# Editing a nanobody against a Micromonospora flavin reductase

The target, a flavin reductase from Micromonospora, or possibly one domain of it: MIARPRPHLPMRPAWLCRNCAAPWPCGPAQLALAAEFYGHSIALAFYLAASMQEAIDDAYGLGLCPDLPALHARFLGWLSLARRSHR

The starting binder, a nanobody: QVQLVESGGGLVQAGDSLTLSCAASGRTFSTRSLGWFRQHPGKEREFVASILRRIDATYYADSVKGRFTISRDDVKNMVYLQMNSLKPEDTAVYYCAASDGPLPGLRAEKVDYWGQGTQVTVSS

In silico complex, binder last:
Amino acid sequence: MIARPRPHLPMRPAWLCRNCAAPWPCGPAQLALAAEFYGHSIALAFYLAASMQEAIDDAYGLGLCPDLPALHARFLGWLSLARRSHR
Amino acid sequence: QVQLVESGGGLVQAGDSLTLSCAASGRTFSTRSLGWFRQHPGKEREFVASILRRIDATYYADSVKGRFTISRDDVKNMVYLQMNSLKPEDTAVYYCAASDGPLPGLRAEKVDYWGQGTQVTVSS
Repeated sequence: MIARPRPHLPMRPAWLCRNCAAPWPCGPAQLALAAEFYGHSIALAFYLAASMQEAIDDAYGLGLCPDLPALHARFLGWLSLARRSHR
Repeated sequence: QVQLVESGGGLVQAGDSLTLSCAASGRTFSTRSLGWFRQHPGKEREFVASILRRIDATYYADSVKGRFTISRDDVKNMVYLQMNSLKPEDTAVYYCAASDGPLPGLRAEKVDYWGQGTQVTVSS
């Protein structure tokens, strides 16, 4: 029996994609989220902000000093580009 | 990796209230969307309600809005469906459902884990 491919979801605490091992949200994850949350952009923004907070907490749990501007750009920065394409 | 077991179904009269419970076990922290579907005799499962974990955004089928409320308790690994003002057309087998992915709403083809179902019967 062939197992169904895993979606591009994060693996904590490293926050790498379970499928492609790139930092989450990876390109395919961004595409999937944009498609799934079409018409629900505010919910997507809140979900990604909550995910970013989880990543910050995980980094502190690992003894790291997270780069907050970089995490903000990584988790949320692509949303403004997606919003521009809908004008 | 996640097992879901429903409870709380039964026979009630129209206008009554009933609370369904869903106990989750296994790797429950990995799921991002939780919800309820129902199946009327001879029909496909239809969406009832869902909750997007972490932000608690809730989504309801039009037929249950204002009457049903979904909630969750992460400490107990429980999902609840409070059903008020029940009607005979709410008679169905109710299924707890979960998806690993975050979804606004929950679609049957995206569900990763199903419960075995609990019967709700609403008499006139």

The site combined a helical face, including target Glu36, Phe37, Ala43, Phe46, Tyr47 and Glu54, with loop residues such as Arg4, Leu9, Arg18 and His40. The starting binder laid Leu52, Ile55, Pro102 and Pro104 against the aromatic rings and paired arginines with the glutamates. Numbering runs sequentially along each chain, without an antibody scheme. All structures and binding effects here were model predictions, and experiments might show something different.

## 1. Mutant L103F, P104R

Within the binder, the L103F and P104R edits increased predicted affinity for the target. Both sat in CDR3. Phe103 rested on target Glu36, as leucine had. Arg104 kept proline's contacts with target Glu36, Phe37 and His40, adding a hydrogen bond to His40 and a backbone one to Glu36. These bonds may have helped offset the loss of binder Arg107's salt bridge to that glutamate, though neither edit was tested alone. This mutant became the incumbent, the best design so far and the base for further edits.

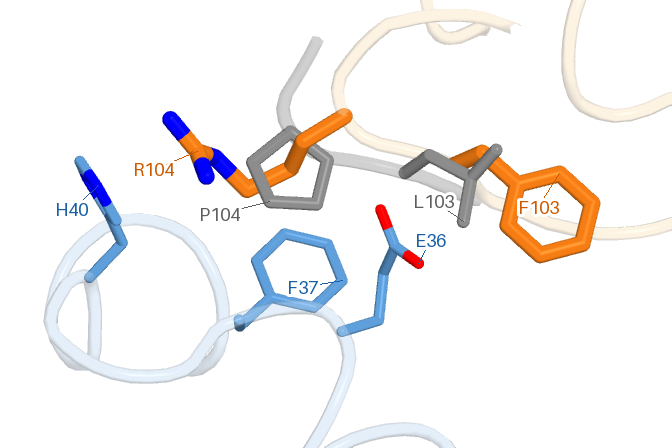
P104R and L103F beside target Glu36, Phe37 and His40, with old side chains gray, new ones orange and target residues blue. The close-ups each come from a single predicted structure, whose polar contacts are dashed; some don't hold up in repeat predictions, and the text doesn't count them.

## 2. Mutant L52I, D100E, R104P

With L52I, D100E and R104P made, binding was predicted to be better. In CDR2, Ile52 reached target Phe37 and Tyr47, where the incumbent's leucine met only Phe37. In CDR3, Glu100 preserved aspartate's salt bridge to target Arg18, while the restored Pro104 kept the packing but gave up arginine's hydrogen bonds. A closer hydrophobic fit or a stiffer loop could have contributed. All three edits were carried forward.

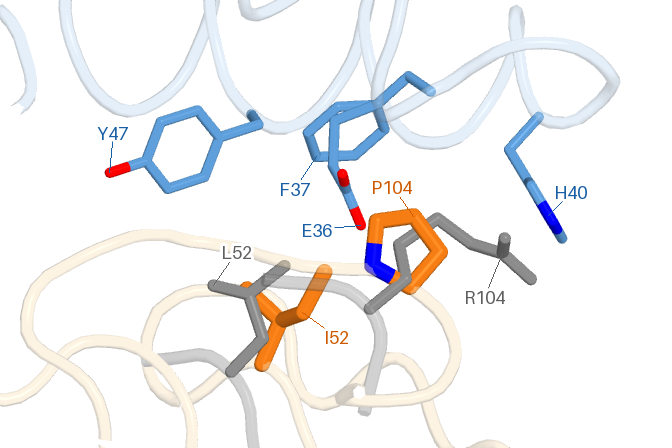
R104P and L52I with target Glu36, Phe37, His40 and Tyr47.

## 3. Mutant I52E, G101M

Modeling suggested that, upon I52E and G101M, the binder lost a great deal of affinity. It could no longer be placed reliably on the target. Ile52 had lain against target Phe37 and Tyr47, where burying a carboxylate would probably be costly. Gly101 had only grazed target Leu9, and methionine may have crowded CDR3. Either edit could have been responsible, and the incumbent stayed.

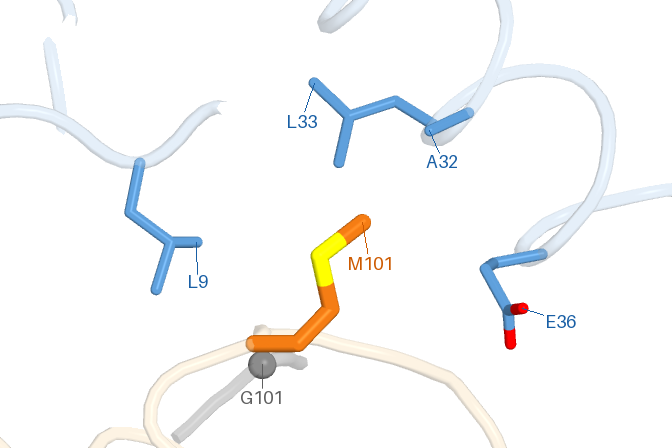
G101M with target Leu9, Ala32, Leu33 and Glu36.

## 4. Mutant E100Q, P104R, K110T

The CDR3 edits E100Q, P104R and K110T sharply decreased computed affinity. No dependable binding geometry emerged, leaving us only the old contacts. Gln100 removed the charge that had paired with target Arg18, and Thr110 removed a positive charge near target Glu36. Since Arg104 had appeared in an improved mutant, the missing charges were plausible suspects, but unproven. None of the edits was kept.

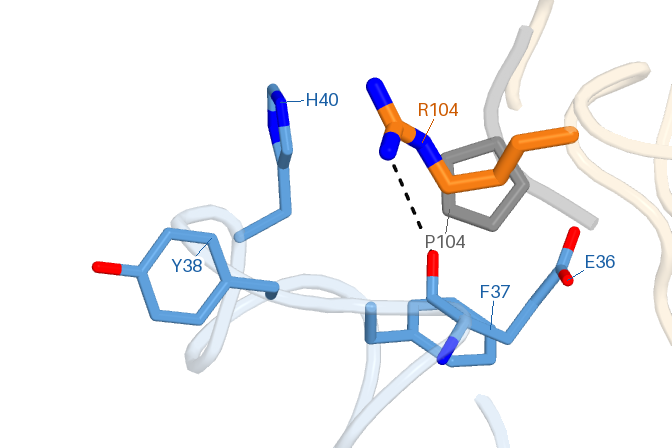
P104R with target Glu36, Phe37, Tyr38 and His40.

## 5. Mutant I55D

With I55D alone, binding was expected to be far poorer. In CDR2, Ile55 had nestled against target Ala43, Phe46 and Tyr47; with aspartate, the binder's placement became uncertain. A short, charged side chain gives up favorable contacts with water when buried, and this nonpolar patch presumably offered nothing in return. Isoleucine stayed.

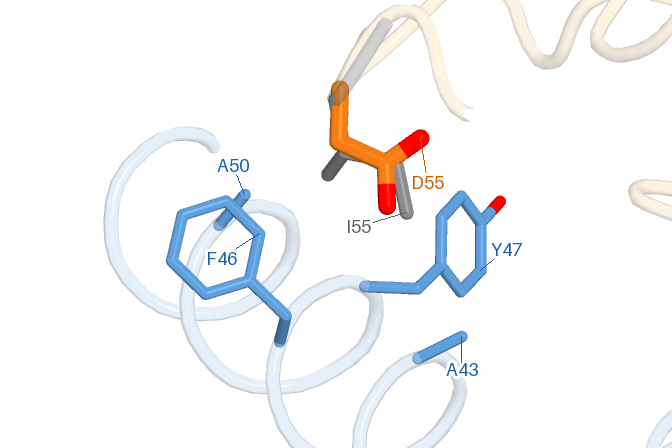
I55D with target Ala43, Phe46, Tyr47 and Ala50.

## 6. Mutant K110E

Modeling suggested that K110E cost the binder much of its affinity. Lys110 had brushed target Glu36, whereas Glu110 made a backbone hydrogen bond to target Arg4. The binder shifted, and its Ile55 lost contact with target Ala43. Reversing a charge near an acidic residue may have introduced repulsion that disturbed packing elsewhere. The incumbent held.

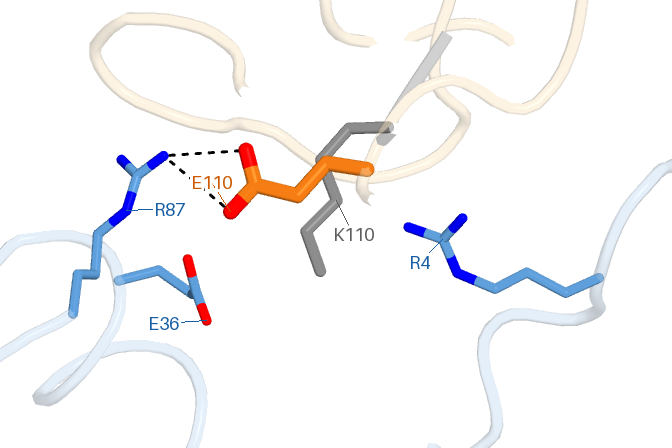
K110E with target Arg4, Glu36 and Arg87.

## 7. Mutant R54Y, F103Y, R107V

Together, R54Y, F103Y and R107V decreased predicted affinity. In CDR2, Arg54 had packed along the target helix, with a hydrogen bond to target Ser51 and a salt bridge to target Glu54. Tyrosine found no lasting contact there. Tyr103 still leaned on target Glu36, while Val107 lost arginine's faint touch on it. Position 54 showed the largest contact change, but its share of the loss was unresolved. The mutant was set aside.

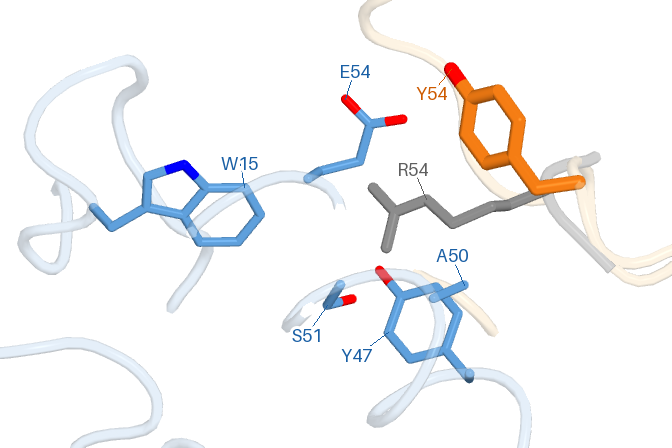
R54Y with target Trp15, Tyr47, Ala50, Ser51 and Glu54.

## 8. Mutant R54N, V111L

With R54N and V111L made, modeled binding was poorer. The shorter Asn54 retained only target Tyr47 among arginine's partners. Binder Arg32, in CDR1, took up the salt bridge to target Glu54, but also approached the like-charged target Arg12. Neither valine nor leucine at binder position 111 held a steady contact, so any effect there was probably indirect. Both edits were dropped.

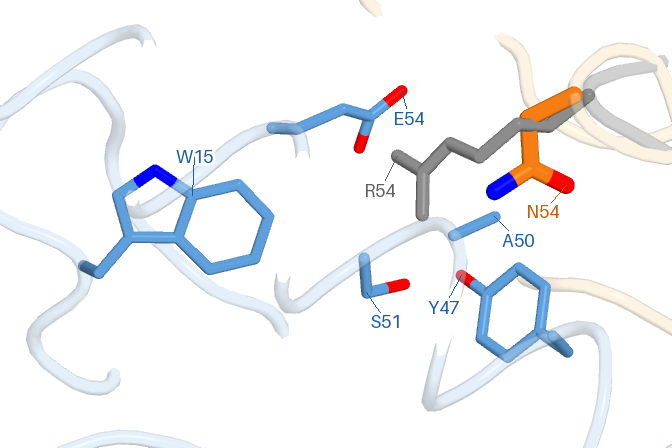
R54N with target Trp15, Tyr47, Ala50, Ser51 and Glu54.

## 9. Mutant Y59Q, P104H

Modeling suggested that, upon Y59Q and P104H, the binder suffered a large loss of affinity. Tyr59 in CDR2 had packed against target His40, which glutamine scarcely reached. His104 still met target Phe37 and His40, but traded packing on Glu36 for a backbone hydrogen bond. Binder Arg54 also loosened its hold on the target helix. Losing the tyrosine ring, proline's rigidity or both may have mattered, and the incumbent remained.

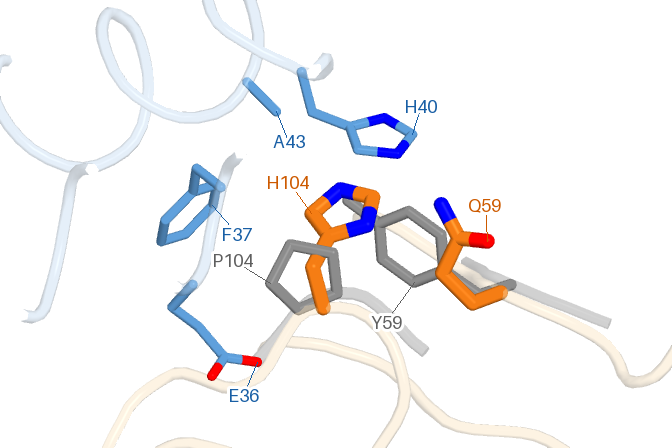
P104H and Y59Q with target Glu36, Phe37, His40 and Ala43.

## 10. Mutant P104T, R107K

The P104T and R107K edits lowered computed affinity. Thr104 formed hydrogen bonds to target Glu36 and stayed against Phe37, but lacked proline's packing on target Glu36 and His40. Lys107 lost arginine's light touch on that glutamate, and binder Arg54 again shed helix contacts. New hydrogen bonds, which must compete with water, apparently did not cover the losses. Neither edit was retained.

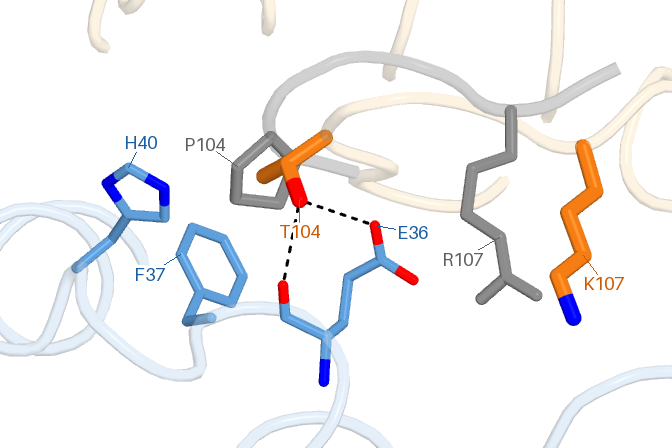
P104T and R107K with target Glu36, Phe37 and His40.

## 11. Mutant R32Y, Y59W, G101A

With R32Y, Y59W and G101A, binding was predicted to be much poorer. Arg32 had skimmed target Leu9, Pro10 and Tyr47; tyrosine skimmed only Tyr47. Trp59 preserved the contact with target His40, and Ala101 pressed on target Pro7, where glycine had lain near Leu9. Meanwhile, binder Ile52 stopped packing against target Tyr47, and binder Arg54 against target Ser51. Added bulk may have unsettled the loops, though no single edit could be blamed. The incumbent stood.

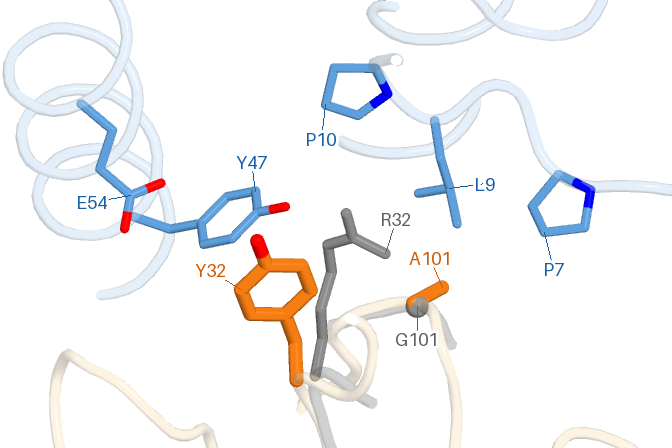
R32Y and G101A with target Pro7, Leu9, Pro10, Tyr47 and Glu54.

## 12. Mutant S99A

Modeling suggested that, upon S99A, the binder gained affinity. Neither serine nor alanine at this CDR3 position made persistent contact with the target, so the contacts did not explain the gain. Removing the hydroxyl might have favored the bound shape of the loop, but that was conjecture. Ala99 joined the incumbent.

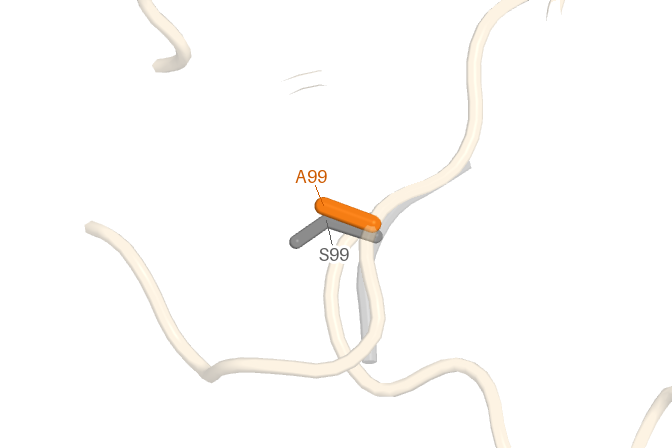
S99A, with no target residue close enough to be drawn.

## 13. Mutant R54S

Within the binder, R54S increased predicted affinity. In the incumbent, Arg54 packed against target Glu54 and formed a salt bridge with it, but also sat near target Arg12. Serine only grazed target Tyr47, Ala50 and Glu54. Relief from repulsion, and from ordering a long side chain, may have outweighed the lost bridge. Tyrosine and asparagine had also removed the charge, but they were larger and came with other edits. Ser54 was carried forward.

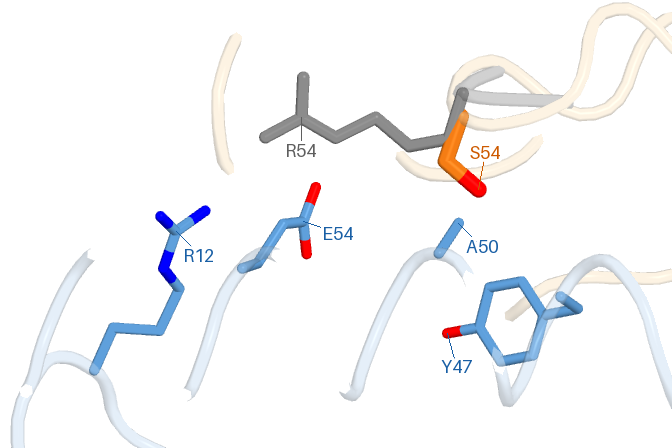
R54S with target Arg12, Tyr47, Ala50 and Glu54.

## 14. Mutant P104Y

With P104Y made, binding was expected to be far poorer. Tyr104 kept target Phe37 and His40 but, like histidine, exchanged packing on Glu36 for a backbone hydrogen bond. Binder Arg32 left target Leu9 and paired with target Glu54. This single edit suggested that proline's compact shape or constrained backbone was worth more than the new bond. Arg104 had once been accepted, but only alongside L103F. Proline stayed.

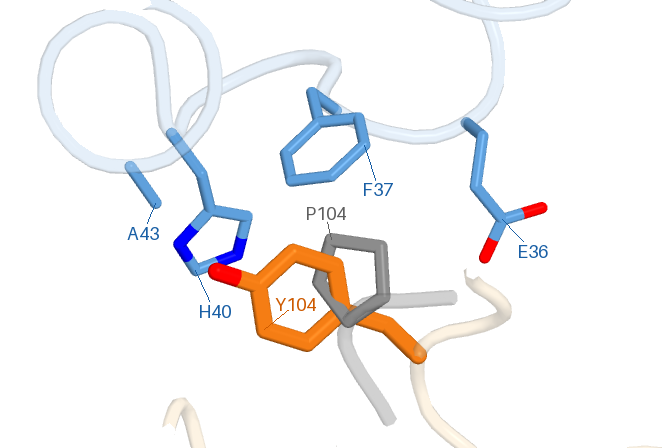
P104Y with target Glu36, Phe37, His40 and Ala43.

## 15. Mutant G101N

Modeling suggested that G101N brought a steep loss of affinity. Glycine had hardly touched target Leu9, whereas Asn101 packed against target Pro7, and binder Arg32 gained a hydrogen bond to target Tyr47. These added contacts did not account for the loss. The loop may have needed glycine's small size or backbone freedom, which also fitted the methionine and alanine mutants. The edit was discarded.

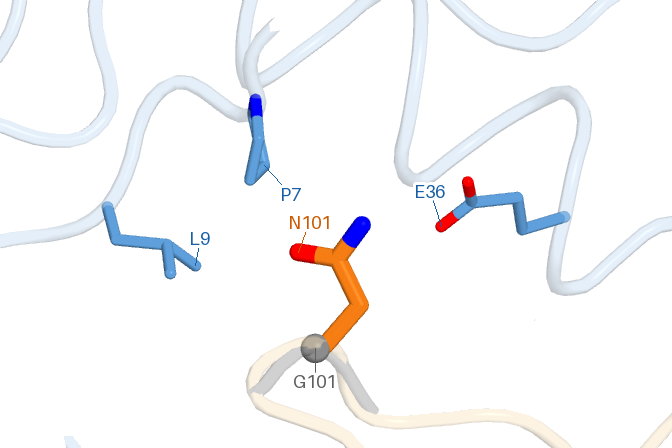
G101N with target Pro7, Leu9 and Glu36.

## 16. Mutant E100D, P102V

The E100D and P102V edits greatly decreased computed affinity. Asp100 kept the salt bridge to target Arg18, and Val102 kept proline's partners, target Phe37 and Tyr47. Elsewhere, binder Arg107 gained a bridge to target Glu36, while binder Ile55 slipped off target Ala43. Such modest changes explained little; a shorter acid or a less constrained backbone may have altered the fit of CDR3. The incumbent was unchanged.

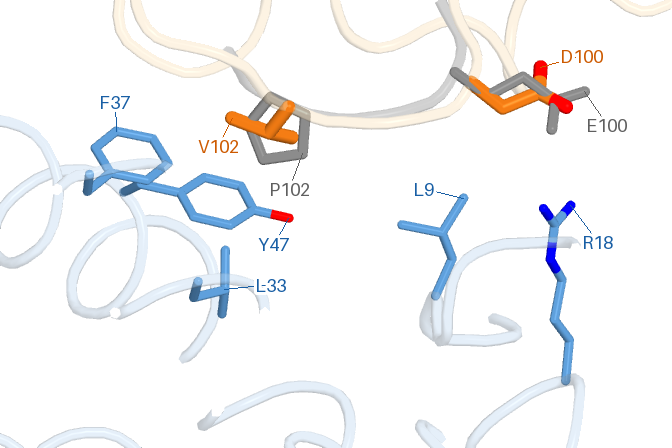
P102V and E100D with target Leu9, Arg18, Leu33, Phe37 and Tyr47.

## The resulting design and its lessons

The best design was mutant 13: QVQLVESGGGLVQAGDSLTLSCAASGRTFSTRSLGWFRQHPGKEREFVASIIRSIDATYYADSVKGRFTISRDDVKNMVYLQMNSLKPEDTAVYYCAAAEGPFPGLRAEKVDYWGQGTQVTVSS

It differed from the start by L52I, R54S, S99A, D100E and L103F, and was predicted to bind far better, through a confidently modeled interface.

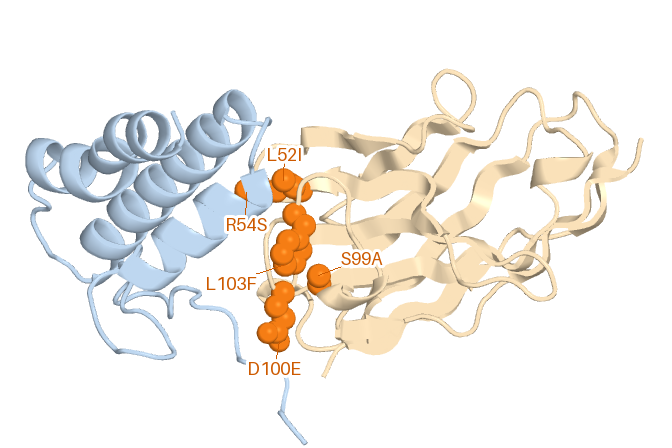
The whole final complex, with the target pale blue, the binder pale orange and side chains that differ from the start as orange spheres.

So what did this target want? The predictions favored hydrophobic packing on its aromatic face: binder Ile52 on target Phe37, Ile55 on target Ala43, Phe46 and Tyr47, and Tyr59 on target His40. In CDR3, they favored Pro102 against target Phe37 and Tyr47, Phe103 against target Glu36, and Pro104 across target Glu36, Phe37 and His40.

Around that core, they favored complementary charges. Binder Glu100, Lys110 and Asp112 paired with target Arg18, Glu36 and Arg4, respectively, and binder Glu109 added a backbone hydrogen bond to target Arg4. Small residues were preferred at binder positions 54, 99 and 101.

The clearest things to avoid, each shown by a single edit, were an acid at binder position 55 or 110, asparagine at 101 and tyrosine at 104. Overall, the predictions favored preserving the nonpolar packing and the glycine and prolines at the CDR3 contact over adding hydrogen bonds.